Side-chain replacements in a nanobody against a protein adenylyltransferase

Our target is a protein adenylyltransferase from Methanococcus maripaludis: MIIMLSKTSILNDKRIQELCERENIVYLGLFGSYSRGEETKDSDIDFLVKFSGNKSLFKIIKISKELSKIFGKKVDLVTENSLSKYIKKDVLKDIEVIYNVE

Our starting nanobody, numbered sequentially along its chain, is: EVQLVESGGGVVQPGGSLRLSCAASGFNIFFPDMYWYRQAAGIERELIASISGKGYTDYVDSVKGRFTISRDNSENTMYLQMNSLRAEDTGLYYCAREDGDFDDDYDPDNPDDLYWGQGTLVTVSS

Modelled complex:
């Protein structure tokens, strides 16, 4: 029996909503291979994240590790500042919004 | 065996530039998340830059716009290009690799939870 992590299971995971509230996340969007339905068993999960205030780089990495434990797969948390102007447009086209209280 | 070796540190005047190298062995430097930390005398190590396995970079505000993290496939090496150096940039610079372990005892405040190099000294003085 193999349980494949999918876009639908990621979008509906209630533990993400609790984490977003706890960590003052105001926007979380799935993009990349998981949002396009193109993931393999080796694919990372990509999230675009925005916080309500300043968040240290150290804390962002800690949140990424917590999400990785939840899904059993590596999670990349990507901030707007991490995106080049060129890539940002393509990322936004793929976005599936998980959490948005902006 | 995972090993990281920093080099490229030295003495430089304010406003100058240095390029630090982190040569990796025992793994492919493009797969894990990689970090640069620095430590000024009497202060705890500070995470200053990160690069993800997919190449996303992030920086603390104090170095943003002046420092650039990168990796080189052909040399299995990560770099930190440091421009417009200031006296406050003086310190011992470490590269680090993520653990890759998802277990419950991961603690990013614990240096034993990352793979570390030995450090390279950067001194910015007139």
């Amino acid at each position: 029996m193999i349980i494949m992590l999918s876009k639908t299971s990621i979008l509906n995971d209630k533990r993400i909503q609790e984490l977003c509230e706890r960590e003052n996340i105001v926007y979380l969007g799935l993009f990349g291979s998981y949002s396009r339905g193109e993931e393999t068993k080796d694919s990372d999960i990509d999230f675009l994240v925005k916080f309500s205030g300043n968040k240290s780089l150290f804390k962002i990495i800690k949140i990424s590790k917590e999400l990785s434990k939840i899904f059993g797969k590596k999670v990349d948390l990507v901030t707007e500042n991490s995106l080049s102007k060129y890539i940002k447009k393509d990322v936004l086209k793929d976005i599936e919004v998980i959490y948005n209280v902006e | 065996e995972v090993q990281l070796v920093e080099s490229g540190g030295g003495v430089v005047q304010p406003g100058g530039s240095l390029r630090l190298s982190c040569a990796a062995s025992g793994f492919n430097i493009f797969f894990p998340d990689m970090y640069w930390y620095r430590q000024a005398a009497g202060i705890e190590r500070e995470l200053i830059a990160s690069i993800s396995g997919k190449g996303y970079t992030d920086y603390v505000d104090s170095v943003k716009g002046r420092f650039t993290i990168s990796r080189d496939n052909s040399e299995n090496t990560m770099y930190l290009q440091m421009n417009s150096l200031r006296a406050e940039d003086t310190g011992l610079y470490y590269c680090a690799r993520e653990d890759g372990d998802f277990d419950d005892d991961y603690d990013p405040d614990n240096p034993d939870d990352l793979y570390w190099g030995q450090g390279t000294l950067v001194t910015v003085s007139s």

Every structure and every change in binding here is predicted by computation rather than measured.

We begin with two replacements in the binder, Asp58 to Leu in CDR2 and Pro108 to Ile in CDR3. Under this pair, predicted affinity moves upward. Position 58 gives up a hydrogen bond to target Thr79 but stays against target Leu57. Where the proline only grazes target Lys62, isoleucine rests on target Phe58, Ile61 and Lys62. More nonpolar contact plausibly helps, though we cannot divide the credit. This design becomes the incumbent, the best so far, on which we build.

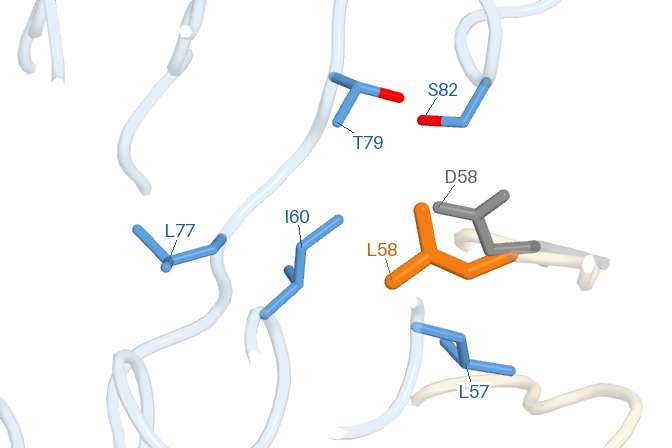
Binder Asp58 to Leu, with the old side chain gray, the new one orange, and target residues including Leu57 and Thr79 blue. These views use one predicted model apiece and draw its polar contacts as dashes; the description keeps to bonds found in a majority of the models.

The short version for Tyr35 to Asp in CDR1 with Ser52 to Lys in CDR2: likely no change in binding. Position 35 largely lets go of target Ile61, while the lysine settles against target Asp76. A loss and a gain may be cancelling, and the incumbent stays.

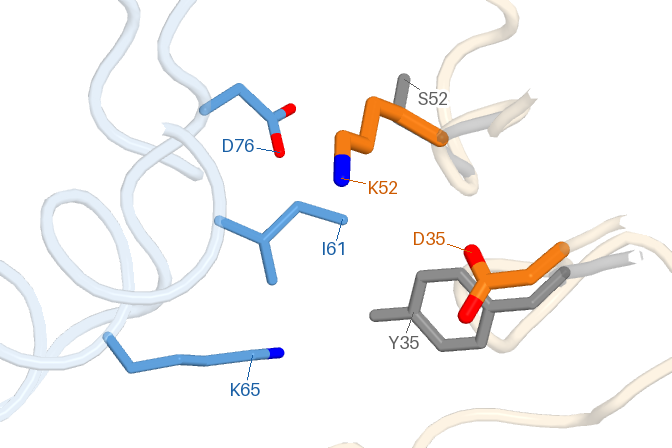
Binder Tyr35 to Asp and Ser52 to Lys, with target Ile61, Lys65 and Asp76.

As long as Leu58 to Phe is included, the binder is expected to underperform the incumbent. The ring keeps the contact with target Leu57 and also reaches target Ser82. Touching more need not mean fitting better, and the ring may be too bulky here.

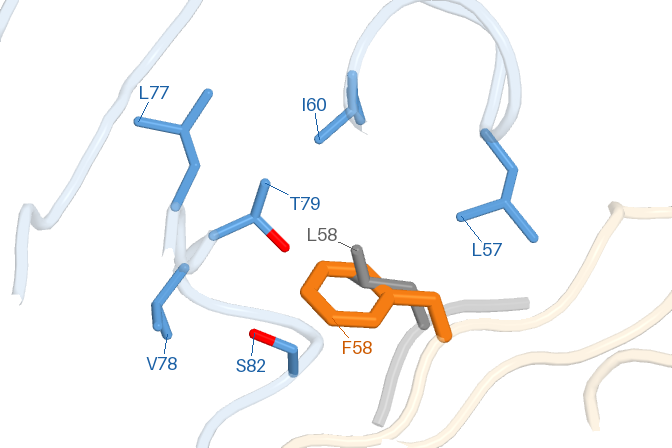
Binder Leu58 to Phe, with target Leu57, Thr79 and Ser82.

Tyr56 to Leu in CDR2, with Phe102 to Tyr and Asp103 to Trp in CDR3, leaves us a weaker predicted binder. Tyr56 lies across target Phe31, Asp76, Val78, Leu83 and Ile87, of which leucine retains only Asp76. Position 102 slips off target Gly72 and Lys73, although the tryptophan picks up that glycine. Uncovering the hydrophobic patch is a plausible cause, but it is not isolated here.

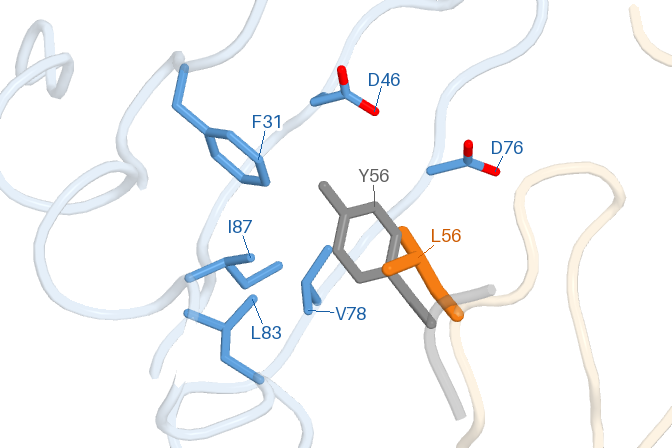
Binder Tyr56 to Leu, with target Phe31, Asp76 and Val78.

The Leu58 to Tyr design falls short of the incumbent in modelled binding. Tyrosine keeps target Leu57, adds target Ser82, and hydrogen bonds to the backbone of target Leu77. Even with that bond it loses, as phenylalanine does, suggesting that this site prefers a smaller aliphatic group to a rigid ring.

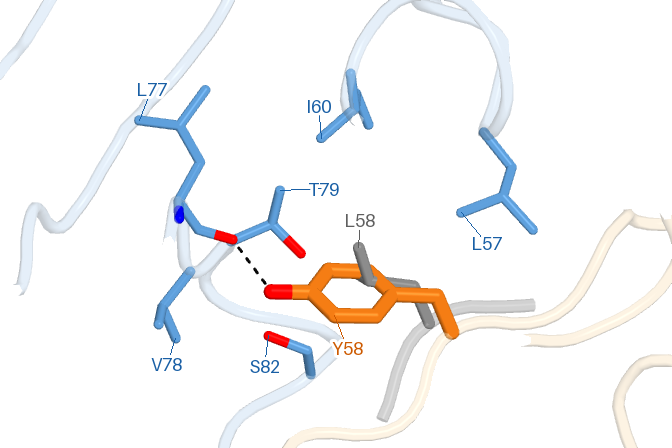
Binder Leu58 to Tyr, with target Leu57, Leu77 and Ser82.

Ser52 to Glu is predicted to leave the nanobody less able to bind. The small, neutral serine only brushes target Asp76, whereas glutamate brings a negative charge close to it. Repulsion between carboxylates is the natural reading, and it fits with lysine being tolerated here earlier.

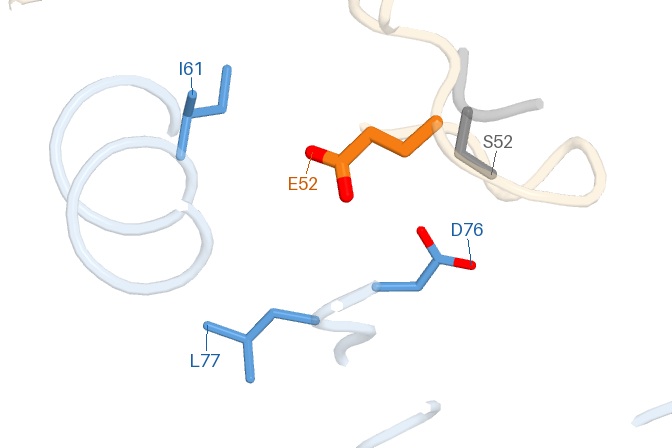
Binder Ser52 to Glu, with target Ile61, Asp76 and Leu77.

Under Tyr56 to Asp and Phe102 to Asp, computed affinity moves sharply downward. In the incumbent, these rings cover the target's Phe31 patch and its Gly72 and Lys73 loop, respectively. The new design cannot be placed reliably, so we have no new contacts to read. Short, charged side chains are presumably poor substitutes for broad aromatic faces.

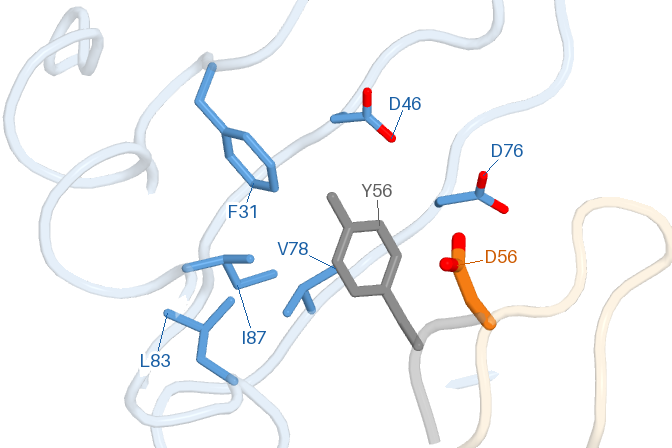
Binder Tyr56 to Asp, with target Phe31, Asp46, Asp76 and Val78.

For Asp109 to Pro in CDR3, the short version is that we expect worse binding. The aspartate leans on target Phe58 and forms a salt bridge with target Lys62, while proline makes no lasting contact. Losing the charge pair may explain this, and proline may also constrain the loop.

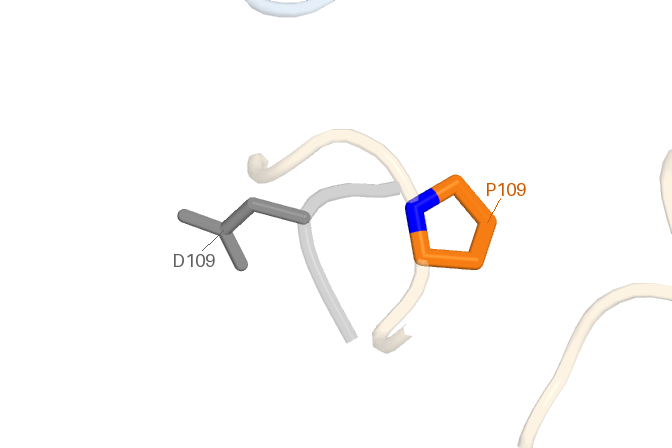
Binder Asp109 to Pro, with the old binder laid onto the new pose and no target residue close enough to draw.

With Phe102 to Leu included, predicted binding tracks the incumbent closely. Phenylalanine sits against target Gly72 and Lys73, and leucine shifts to target Lys73 and Lys74. Lysines have long hydrocarbon stems, so either nonpolar side chain may find enough to rest on. We keep phenylalanine.

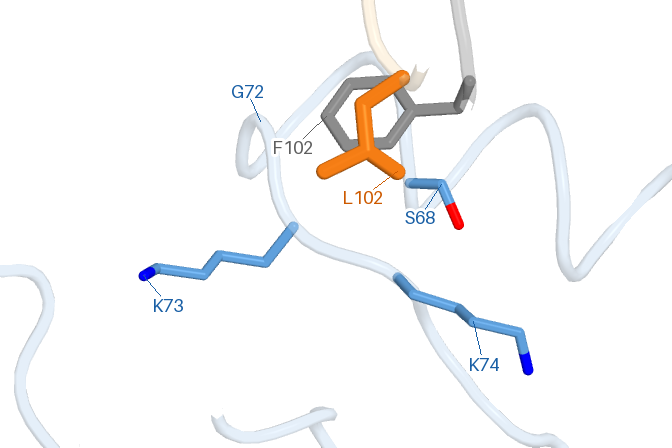
Binder Phe102 to Leu, with target Gly72, Lys73 and Lys74.

Asp33 to Glu in CDR1, together with Leu58 to Thr and Ile108 to Thr, leaves a far weaker binder in the prediction. Beforehand, Asp33 pairs with target Lys65 and Lys74, and the other two cover target Leu57, Phe58, Ile61 and Lys62. Afterward, no trustworthy arrangement of the complex emerges. Threonine may be too small and polar for that helix, but the longer acid could also contribute.

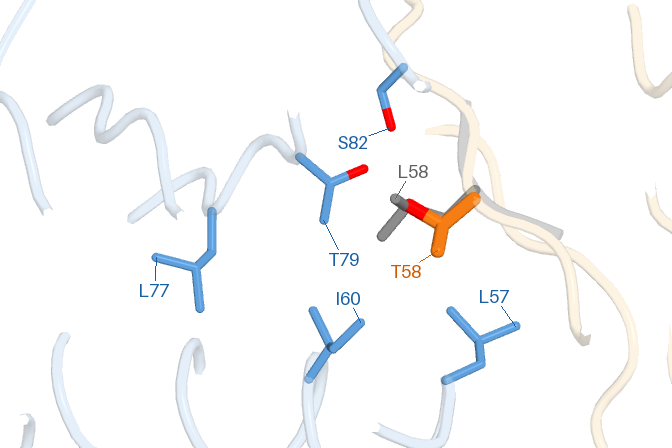
Binder Leu58 to Thr, with target Leu57, Ile60 and Thr79.

The design with Tyr56 to Phe and, in CDR3, Tyr106 to Asp parallels the incumbent in modelled binding. Phenylalanine keeps most of the patch around target Phe31, suggesting that the ring matters more than the hydroxyl. Position 106 leaves target Lys65, while binder Asp107 gains a salt bridge to target Lys62, perhaps in compensation. Neither replacement is kept.

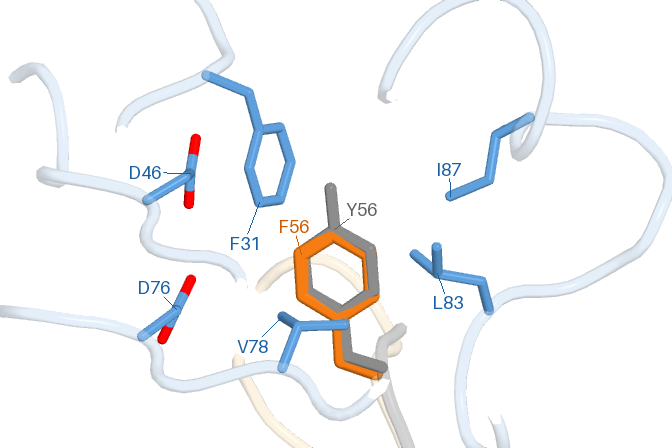
Binder Tyr56 to Phe, with target Phe31, Asp76, Val78 and Ile87.

Asp99 to Lys in CDR3 is predicted to leave the nanobody better able to bind. Neither side chain touches the target consistently, so direct contacts do not explain it. The effect may pass through the loop: binder Asp105 gains a salt bridge to target Lys69, as binder Asp104 loses its backbone hydrogen bond there. Lys99 joins the incumbent.

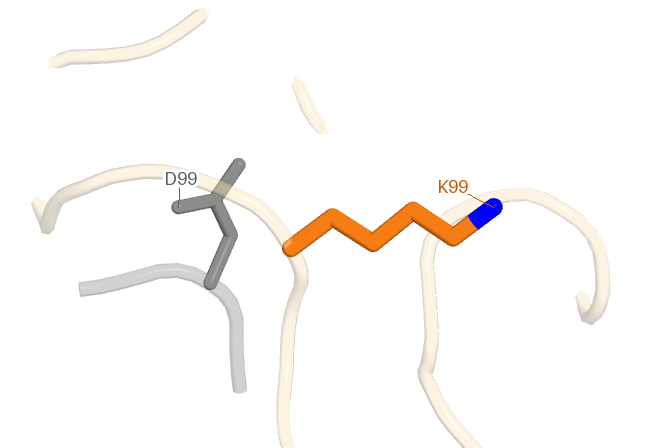
Binder Asp99 to Lys, with the old binder laid onto the new pose and no target residue near enough to show.

Under Tyr56 to Asp alone, predicted affinity drops steeply. The ring that covers target Phe31, Asp76 and Val78 is gone, and the binder finds no dependable placement. This time the loss belongs to one replacement, which probably both strips away hydrophobic contact and sets an acid beside the target's own.

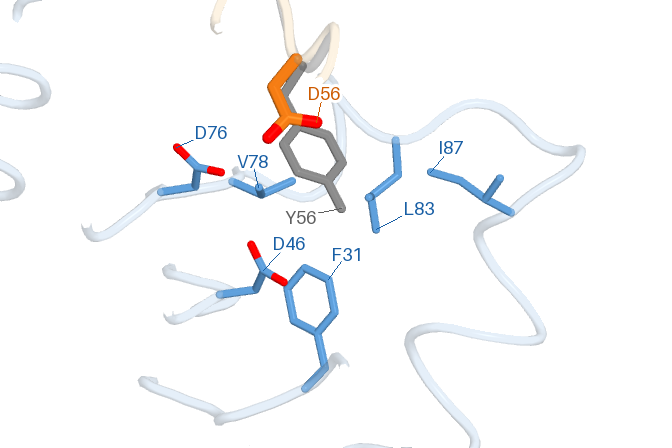
Binder Tyr56 to Asp, laid onto the earlier design's pose, with target Phe31, Asp76 and Val78.

The short version for Glu98 to Phe in CDR3: better predicted binding. We trade a salt bridge with target Lys65 for packing against target Ile61, and that lysine now takes backbone hydrogen bonds from binder Phe102 and Asp104. Exposed salt bridges compete with water, so covering a nonpolar surface may be worth more, especially when the lysine finds other partners. We carry Phe98 forward.

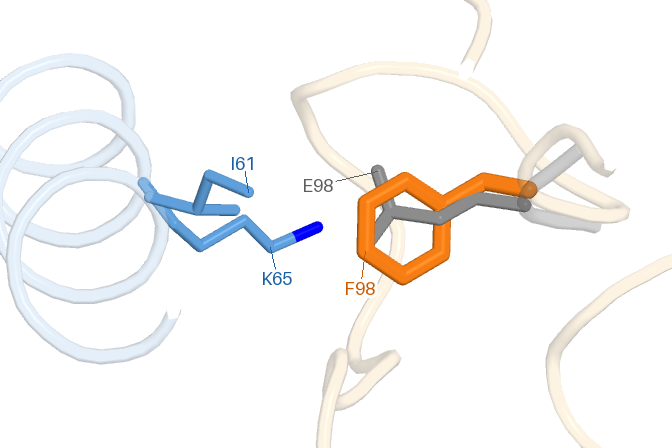
Binder Glu98 to Phe, with target Ile61 and Lys65.

As long as Lys54 to Arg in CDR2, Tyr56 to Glu and Asp103 to Trp are included, the binder is expected to trail the incumbent by a wide margin. Arginine preserves the contact with target Asp44 and the salt bridge to target Asp46. Position 103 goes from skimming target Lys65 to covering target Ser68 and Gly72 through Lys74, while binder Phe102 loses Gly72 and Lys73 of that stretch. Glutamate abandons target Phe31 and Val78 and sits near the negative charge of target Asp46. Given what aspartate does here, it is our leading suspect.

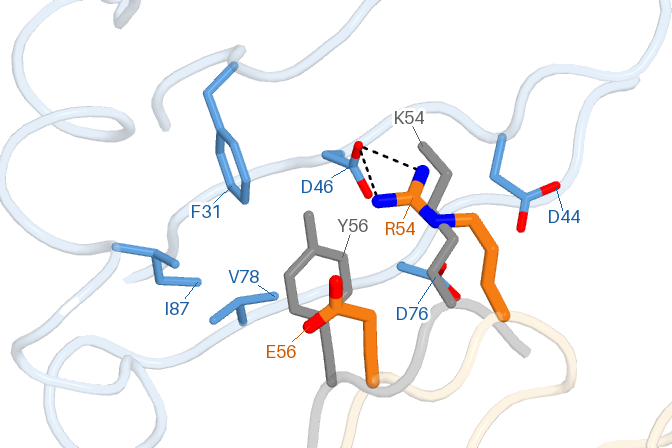
Binder Tyr56 to Glu and Lys54 to Arg, with target Phe31, Asp44, Asp46 and Asp76.

Tyr35 to Phe, Thr57 to Ala and Asp107 to Trp, one in each CDR, leave us a stronger predicted binder. Position 35 stays on target Ile61, and position 57 loses its backbone hydrogen bond to target Ser82. Position 107 exchanges a salt bridge with target Lys62 for packing along target Lys62, Lys65 and Lys69. A broad ring suits lysine stems, which may explain the gain, but the replacements arrive together and we keep them together.

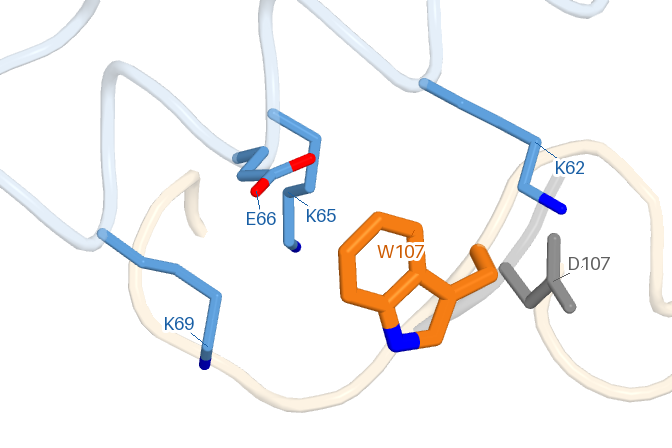
Binder Asp107 to Trp, with target Lys62, Lys65, Glu66 and Lys69.

That design is the best of the series, predicted to bind far better than the start. It carries Phe35, Ala57, Leu58, Phe98, Lys99, Trp107 and Ile108: EVQLVESGGGVVQPGGSLRLSCAASGFNIFFPDMFWYRQAAGIERELIASISGKGYALYVDSVKGRFTISRDNSENTMYLQMNSLRAEDTGLYYCARFKGDFDDDYWIDNPDDLYWGQGTLVTVSS

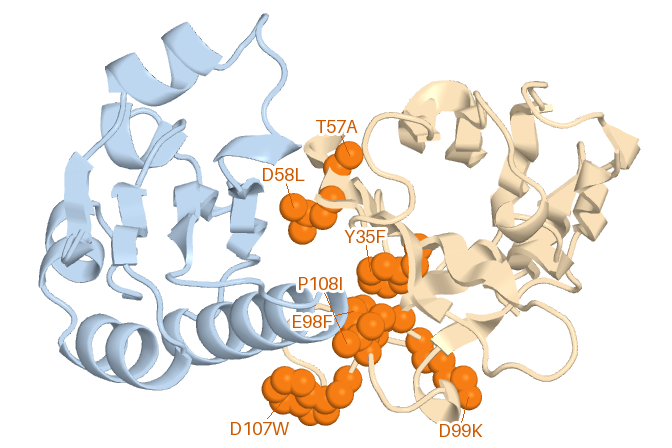
The whole final complex, with the target pale blue, the binder pale orange, and side chains that differ from the start as orange spheres.

So what does this target want? The predictions favor an aromatic ring at binder position 56, over target Phe31 and Val78. They favor nonpolar cover for the target helix bearing Leu57, Phe58 and Ile61, supplied by binder Phe35, Leu58, Phe98 and Ile108 with framework Leu47 and Val60. Along the target's lysines, the favored design places hydrophobic side chains at binder positions 102 and 107, supported by backbone hydrogen bonds from CDR3. It also pairs binder Asp33, Lys54 and Asp109 with target Lys74, Asp46 and Lys62, respectively, and prefers lysine to aspartate at binder position 99, apparently for indirect reasons.

In the binder, the predictions disfavor a ring at position 58, glutamate at 52, proline at 109 and, most strongly, an acid in place of the ring at 56.